# Reading a minibinder's interface with a BlaI/MecI/CopY family regulator

The target is an Actinomadura transcriptional regulator of the BlaI/MecI/CopY family, or possibly one domain of it.

Target sequence: MSRQQRRAPGELEAQIMTILQEAEDALGVSEVQAKLGGDLAYTTVQTILARMLTKGVLIRLPSGRGHVYAPVADPSGLAALRMREVLDQEPDRREVLSRFIGALSDKDGDILRDLLEPQ

Its binding site combines strand residues I59 to P62, A70 and P71 with helical L20 and Q21 and two loop stretches, A23 to A26 and V72 to D74. A 90-residue minibinder meets this surface with its second and fifth helices.

Starting binder: MSEVERRFDEVGRRYERKTGDTALVALLRSSVHNDRQLEVAIRLIEAALADDRAEARRAIRELERLVIGMRTPSGRKQKRLIEQAVFARQ

This is the structural model for those sequences.
Amino acid sequence: MSRQQRRAPGELEAQIMTILQEAEDALGVSEVQAKLGGDLAYTTVQTILARMLTKGVLIRLPSGRGHVYAPVADPSGLAALRMREVLDQEPDRREVLSRFIGALSDKDGDILRDLLEPQ
Amino acid sequence: MSEVERRFDEVGRRYERKTGDTALVALLRSSVHNDRQLEVAIRLIEAALADDRAEARRAIRELERLVIGMRTPSGRKQKRLIEQAVFARQ
């Protein structure tokens, strides 16, 4: 009942992503609409899902006569996609990486070092 | 870009052109992290292109074994989505 306030575009996409991540299976537009509380029009939810699909954070699969949606990756995978996106937006890739590596905690630096070892 | 990455991109583009489906390649690209896993992903796409269901199932089982995240609850969902993308086009 009191959830009507969270309709800002970025907030709504985040709510939809949470719904899709928590779901056991891919969801259709009506299922997402219902989980949002049902006070958004079907076409509004459909438009947002299509935008998220275009952004590459969702996949769409056929299901019966319609389609269902799911995240392309779990939360860690999506975080990695966002990191890749930030890097790709900058013309000086080396400088961005240098500063990112320089800002790592000792723990995260160790993790990165282990990940870069051959295996 | 490694040779295996190049091969994955090429077979992925061929699959998307032939089927019109972008879900499988997107799911695989987000799931695999090293050359060994990429080799199995290539095998899966090739099996799907050839409609070789037995090989596709073998490749999916090997991905589950190699990708640690696929054994978690969210990873099991990822595996189900990959299966749906490969097999539900029937």
């Amino acid at each position: 009942m009191s959830r009507q306030q969270r309709r800002a575009p970025g907030e709504l996409e985040a709510q939809i992503m949470t719904i899709l991540q928590e779901a056991e299976d891919a969801l259709g537009v009506s299922e997402v609409q219902a989980k949002l509380g049902g006070d958004l029009a079907y076409t509004t939810v459909q438009t947002i899902l299509a935008r998220m699909l275009t952004k590459g954070v969702l996949i769409r699969l056929p299901s019966g006569r319609g389609h269902v949606y799911a995240p392309v990756a779990d939360p860690s995978g999506l975080a990695a996609l966002r990191m890749r996106e930030v890097l790709d937006q900058e013309p000086d890739r080396r400088e961005v990486l240098s500063r990112f590596i320089g800002a790592l905690s000792d723990k995260d630096g160790d993790i990165l070092r282990d990940l870069l070892e051959p295996q | 870009m490694s040779e295996v990455e190049r091969r994955f991109d090429e077979v992925g583009r061929r699959y998307e052109r032939k089927t019109g489906d972008t879900a499988l390649v997107a799911l695989l690209r987000s799931s695999v992290h090293n050359d060994r896993q990429l080799e199995v992903a290539i095998r899966l796409i090739e099996a799907a292109l050839a409609d070789d269901r037995a090989e596709a199932r073998r490749a999916i089982r090997e991905l589950e074994r190699l990708v640690i995240g696929m054994r978690t609850p969210s990873g099991r969902k990822q595996k189900r989505l990959i299966e749906q993308a490969v097999f539900a086009r029937q």

Every structure and outcome here is computed, and none is measured. Each round makes substitutions in the binder and compares the result with the reference, the best design so far.

## Round 1: S30->V and R61->D

Does this variant bind more tightly or more loosely than the starting design? More tightly, by prediction, so it becomes the reference.

In helix 2, the binder's S30 touches target V72 and hydrogen-bonds to its backbone. Valine gives up that bond but packs against both V72 and A73, a plausible fit for two nonpolar neighbours. The binder's R80 also gains a salt bridge to target E24. Position 61, in helix 4, has no lasting target contact either way, but neither substitution can claim the gain alone.

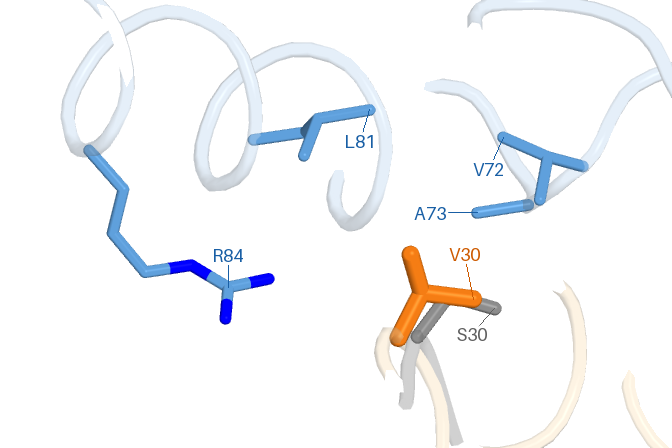
S30->V near target V72, A73, L81 and R84, with the old side chain gray, the new one orange and target residues blue. In every panel, a dashed line is a polar contact in that particular model; the text counts only contacts that most of the models share.

## Round 2: R80->K and L81->M

Do these helix 5 substitutions leave the target more firmly bound? No, less firmly in the model, and the reference stays.

The binder's R80 forms salt bridges with target E24 and D25 and hydrogen-bonds to the E24 backbone. Lysine, with fewer ways to donate hydrogen bonds, keeps only the D25 bridge. Methionine retains leucine's contact with target A70 but loses I59. Binder V30 and K77 also lose their links to target A73 and L20, respectively, so the cost may be spread widely.

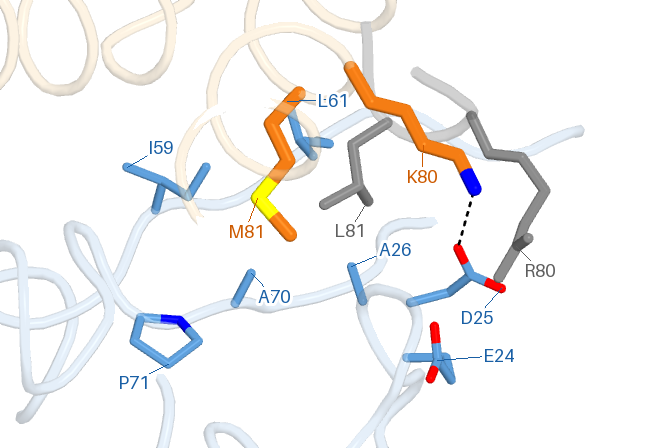
R80->K and L81->M near target E24, D25, I59 and A70.

## Round 3: A23->Y

Would this substitution leave binding unaffected? No, predicted binding drops sharply.

The binder's A23, in helix 2, nestles against target I59 and L61. Tyrosine reaches L53, I59 and R60 instead, while binder V30 loses target A73 and binder R80 loses its E24 salt bridge. The large ring probably disturbs a close approach that alanine allows.

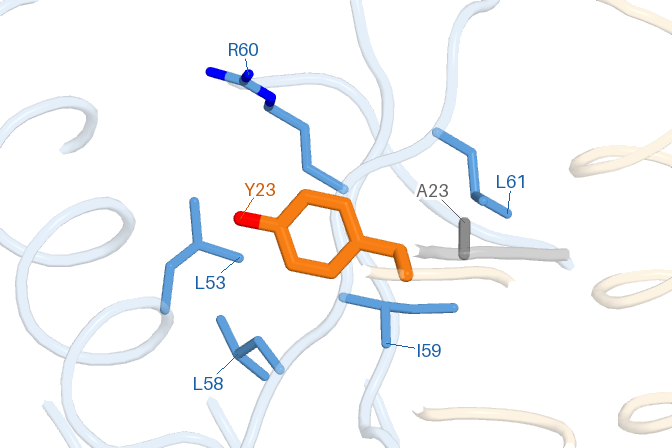
A23->Y beside target L53, I59, R60 and L61.

## Round 4: R80->T and Q84->L

Does the binder do better or worse after these changes? Far worse, according to the prediction.

In the reference, binder R80 engages target E24 and D25, and binder Q84, one helical turn along, lies against target L61. The variant cannot be placed reliably, so its contacts are unknown. Threonine is short and branches next to the backbone, which may suit this helical position poorly, but leucine could also contribute.

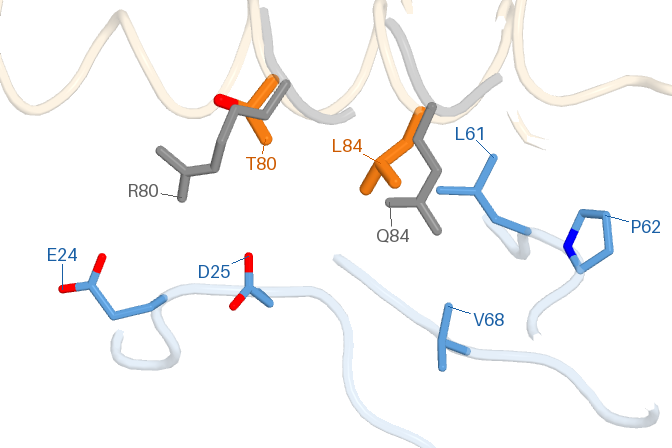
R80->T and Q84->L, overlaid on the earlier pose, near target E24, D25 and L61.

## Round 5: R80->D and A85->D

Which way does affinity move with these aspartates? Steeply downward in the calculation, with no dependable binding arrangement.

Aspartate at binder position 80 would face the like charges of target E24 and D25. At position 85, also in helix 5, it replaces an alanine that grazes nonpolar target L61. Repulsion and a poorly placed charge are both plausible causes.

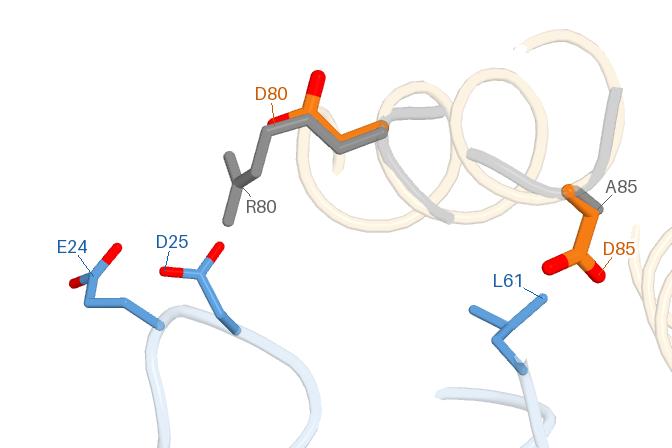
R80->D and A85->D, overlaid on the earlier pose, near target E24, D25 and L61.

## Round 6: Q78->H and R80->M

Is this pair a gain or a loss for binding? Seemingly a wash in the model, so the reference is unchanged.

In helix 5, histidine preserves glutamine's hydrogen bond to the backbone of target V72. Methionine only brushes target E24 and D25, giving up arginine's polar bonds, while binder H33 gains contact with target R84. The salt bridges are therefore dispensable in this combination. Perhaps a long, helix-friendly side chain suffices, or the other changes compensate.

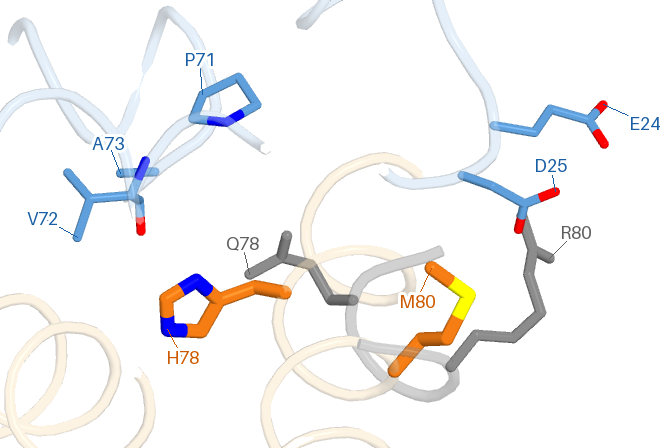
Q78->H and R80->M near target E24, D25 and V72.

## Round 7: S31->N

Does this variant bind more tightly or more loosely than the reference? Neither; it is predicted to bind about as well, and is not adopted.

Although it follows V30 in the binder's helix 2, position 31 makes no sustained target contact as serine or asparagine. Exchanging small polar residues here seems to matter little.

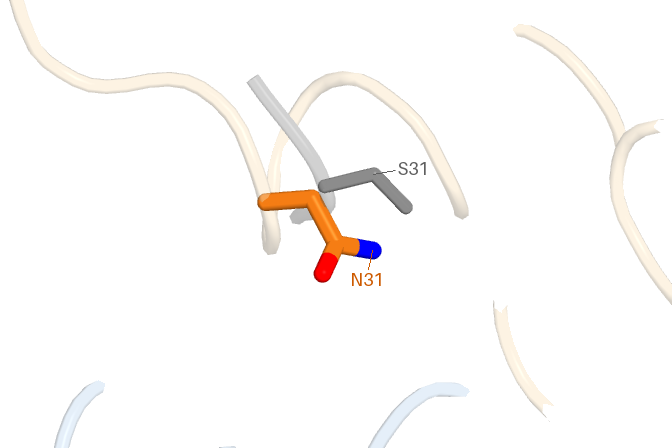
S31->N, with no target residue close enough to be drawn.

## Round 8: D21->L and R36->E

Is the target held more firmly after these substitutions? Yes, the model has it held more firmly, and both are carried forward.

The binder's loop residue D21 only skims target R60, whereas leucine packs against target P62, whose ring offers a nonpolar surface. Binder S74 also picks up packing against target D74. Position 36, in helix 3, forms no stable target contact before or after. The leucine is the more visible explanation, though its effect is not isolated.

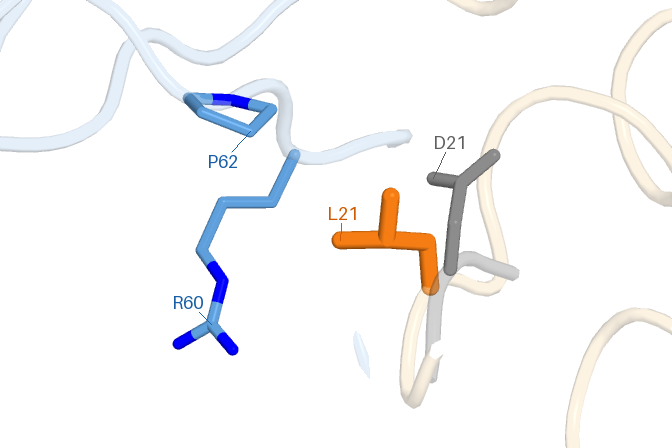
D21->L beside target R60 and P62.

## Round 9: M70->L and Q84->F

Is it true that binding is unaffected by this pair? No, computed binding falls a long way, and no trustworthy pose emerges.

The binder's M70 sits in a loop without regular target contact, while its Q84 rests on target L61. A phenyl ring may crowd that spot, or the loop may need its methionine. As with Q84->L, a second substitution prevents a firm verdict on position 84.

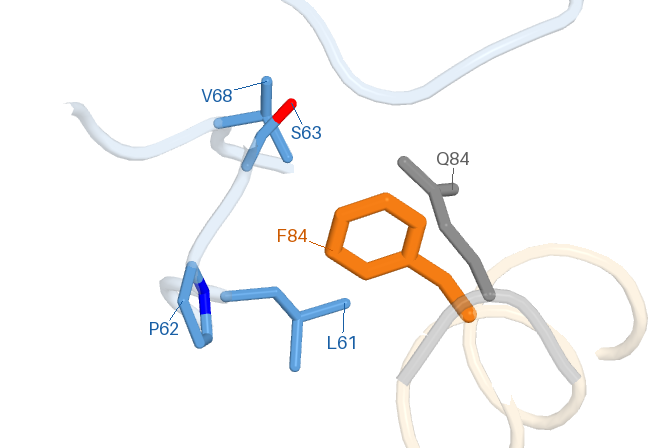
Q84->F near target L61, P62, S63 and V68.

## Round 10: L27->W and S74->Y

Is binding better or worse with these aromatic residues? Much worse, the prediction suggests.

In helix 2, binder L27 packs against target I59 and V72, which tryptophan hardly reaches despite its size. In helix 5, tyrosine trades serine's hydrogen bond to target D74 for one to the P71 backbone, and lies against P71, A73 and D74. Binder H33 gains a hydrogen bond to target R84.

However, binder V30 loses target A73, and binder K77 and R80 lose their bonds to the backbone of target L20 and E24. The added bulk may shift the helices out of their close fit.

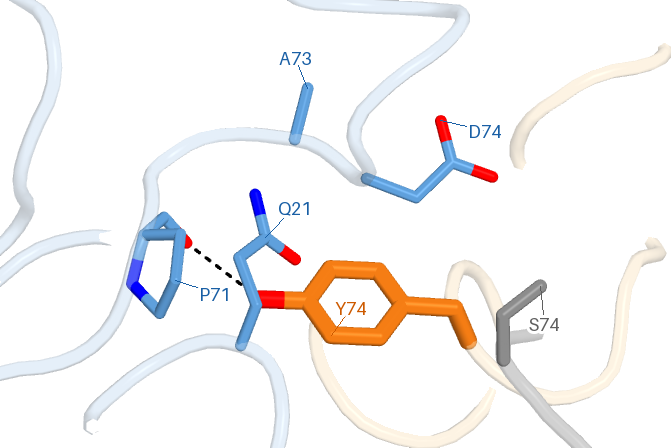
S74->Y near target Q21, P71, A73 and D74.

## Round 11: I68->P

In which direction does affinity move with this proline? Upward, as computed, making this variant the new reference.

Position 68 lies in a binder loop ahead of helix 5, and neither residue makes a persistent target contact. The contacts do not explain the gain. Proline restricts backbone motion and might steady the loop.

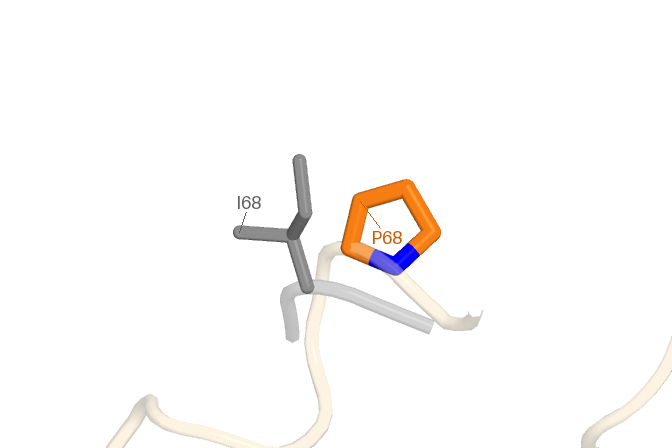
I68->P, with no target residue near enough to be drawn.

## Round 12: K77->H and L81->I

Do these substitutions amount to a gain or a loss? A large predicted loss, leaving the binder's placement uncertain.

The binder's K77 hydrogen-bonds to the backbone of target L20 and A23 and lies against E24. Histidine, shorter and mostly uncharged, may be unable to reproduce those bonds. Binder L81 contacts target A70, and isoleucine moves its branch closer to the helix backbone. Either change could be responsible.

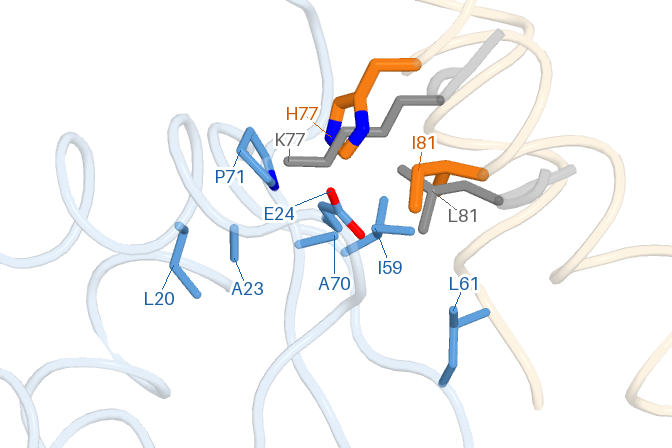
K77->H and L81->I near target L20, A23, E24 and A70.

## Round 13: A26->L and L81->V

Does this variant hold the target more tightly or more loosely? Much more loosely, in the model.

In helix 2, binder A26 makes only glancing contact with target I59 and V72, and leucine packs against both. Valine at binder position 81 keeps target A70 and adds I59. Binder V30 reaches target L81, but binder A23 loses target L61. The added contacts do not account for the drop; crowding at position 26 or valine's weak helix preference might.

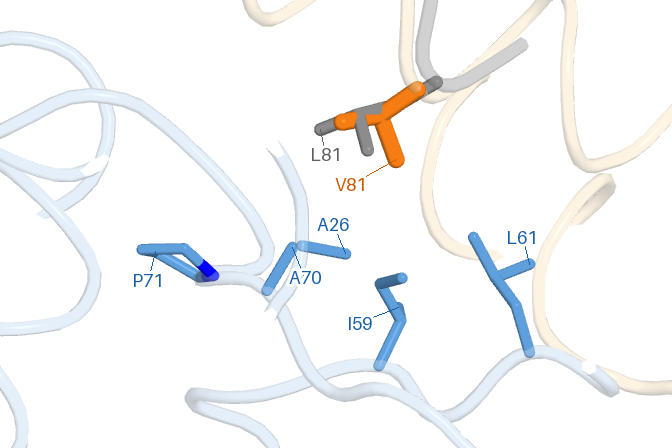
L81->V near target A26, I59, L61 and A70.

## Round 14: L81->H

Is the target bound more firmly with histidine here? No, about as firmly by prediction, and leucine stays.

Histidine keeps leucine's contact with target A70 and adds I59, so binder position 81 can accept a polar ring. Again binder V30 gains target L81 and binder A23 loses target L61. Those shifts alone are thus unlikely to explain round 13.

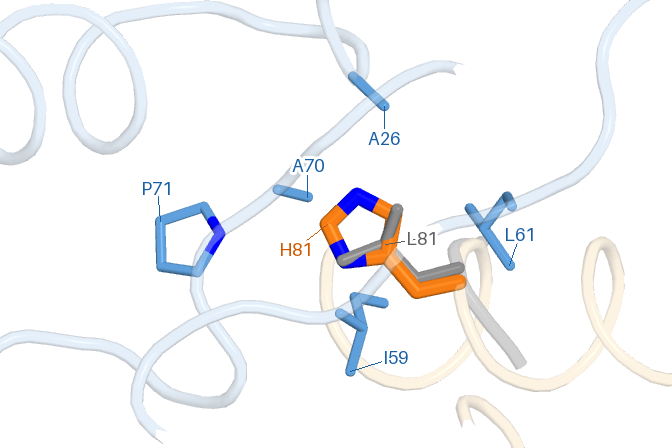
L81->H near target I59, L61, A70 and P71.

## Round 15: R80->V

Would this substitution leave binding as it is? No, modelled binding drops heavily.

In this reference, binder R80 bonds to the backbone of target E24 and forms a salt bridge with D25. Valine has no lasting target contact, although binder V30 gains target L81. Since methionine is tolerated alongside Q78->H, lost charge is probably not the whole cause. Valine, like threonine and aspartate, is short and less suited to a helix.

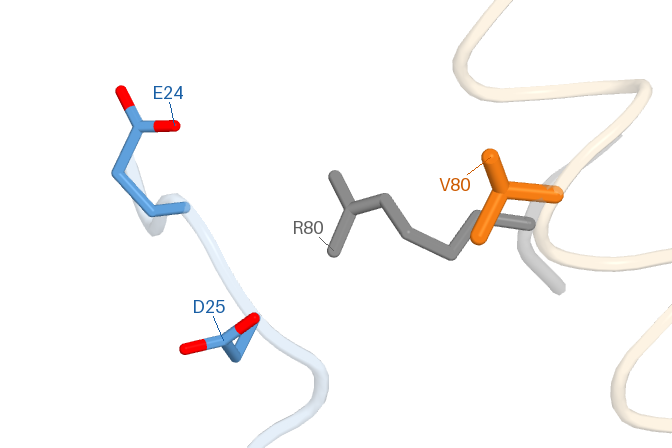
R80->V beside target E24 and D25.

## Round 16: A23->L and R89->D

Does the binder fare better or worse with this pair? Far worse in the prediction, with no credible docking position.

Leucine replaces the binder alanine tucked against target I59 and L61, while aspartate replaces a tail arginine that just brushes target P62. Crowding at position 23 would agree with the tyrosine result, though the charge reversal may contribute.

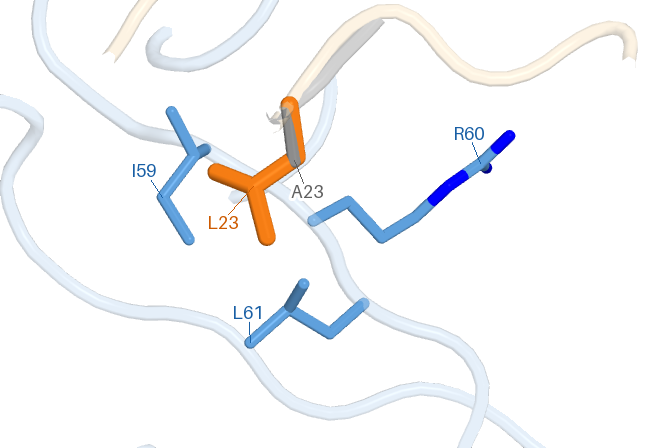
A23->L, overlaid on the earlier pose, beside target I59, R60 and L61.

## The best design and what this target wants

The best design comes from round 11 and carries D21->L, S30->V, R36->E, R61->D and I68->P. It is predicted to bind far better than the start, with a confidently modelled interface.

Final binder: MSEVERRFDEVGRRYERKTGLTALVALLRVSVHNDEQLEVAIRLIEAALADDRAEARRAIDELERLVPGMRTPSGRKQKRLIEQAVFARQ

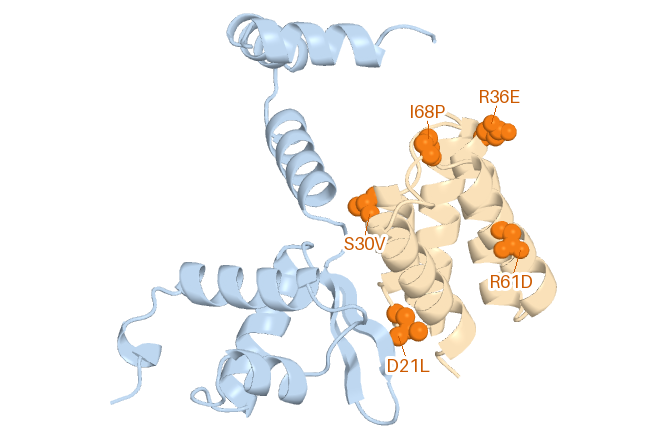
The final complex, with the target pale blue, the binder pale orange and side chains that differ from the start as orange spheres.

Along the target's strands and adjoining loop, the predictions favor closely fitted nonpolar side chains: binder L21 on target P62, a small A23 against I59 and L61, L27 on I59, and V30 on V72 and A73. Away from the contact surface, they favor proline at binder position 68.

In helix 5, they favor keeping binder S74 bonded to target D74, K77 bonded to the L20 and A23 backbone, and Q84 against L61, although changes at these positions only come in pairs. Binder position 78 accepts glutamine or histidine to bond to the target's V72 backbone, and position 81 accepts leucine or histidine against A70. Binder position 80, facing target E24 and D25, appears to need length and helix compatibility, with arginine the best-supported choice.

The predictions argue most directly against bulk at binder position 23 and short or branched residues at 80. Paired substitutions also suggest caution with enlarging 26, 27 or 74, with valine or isoleucine at 81, and with large nonpolar groups at 84.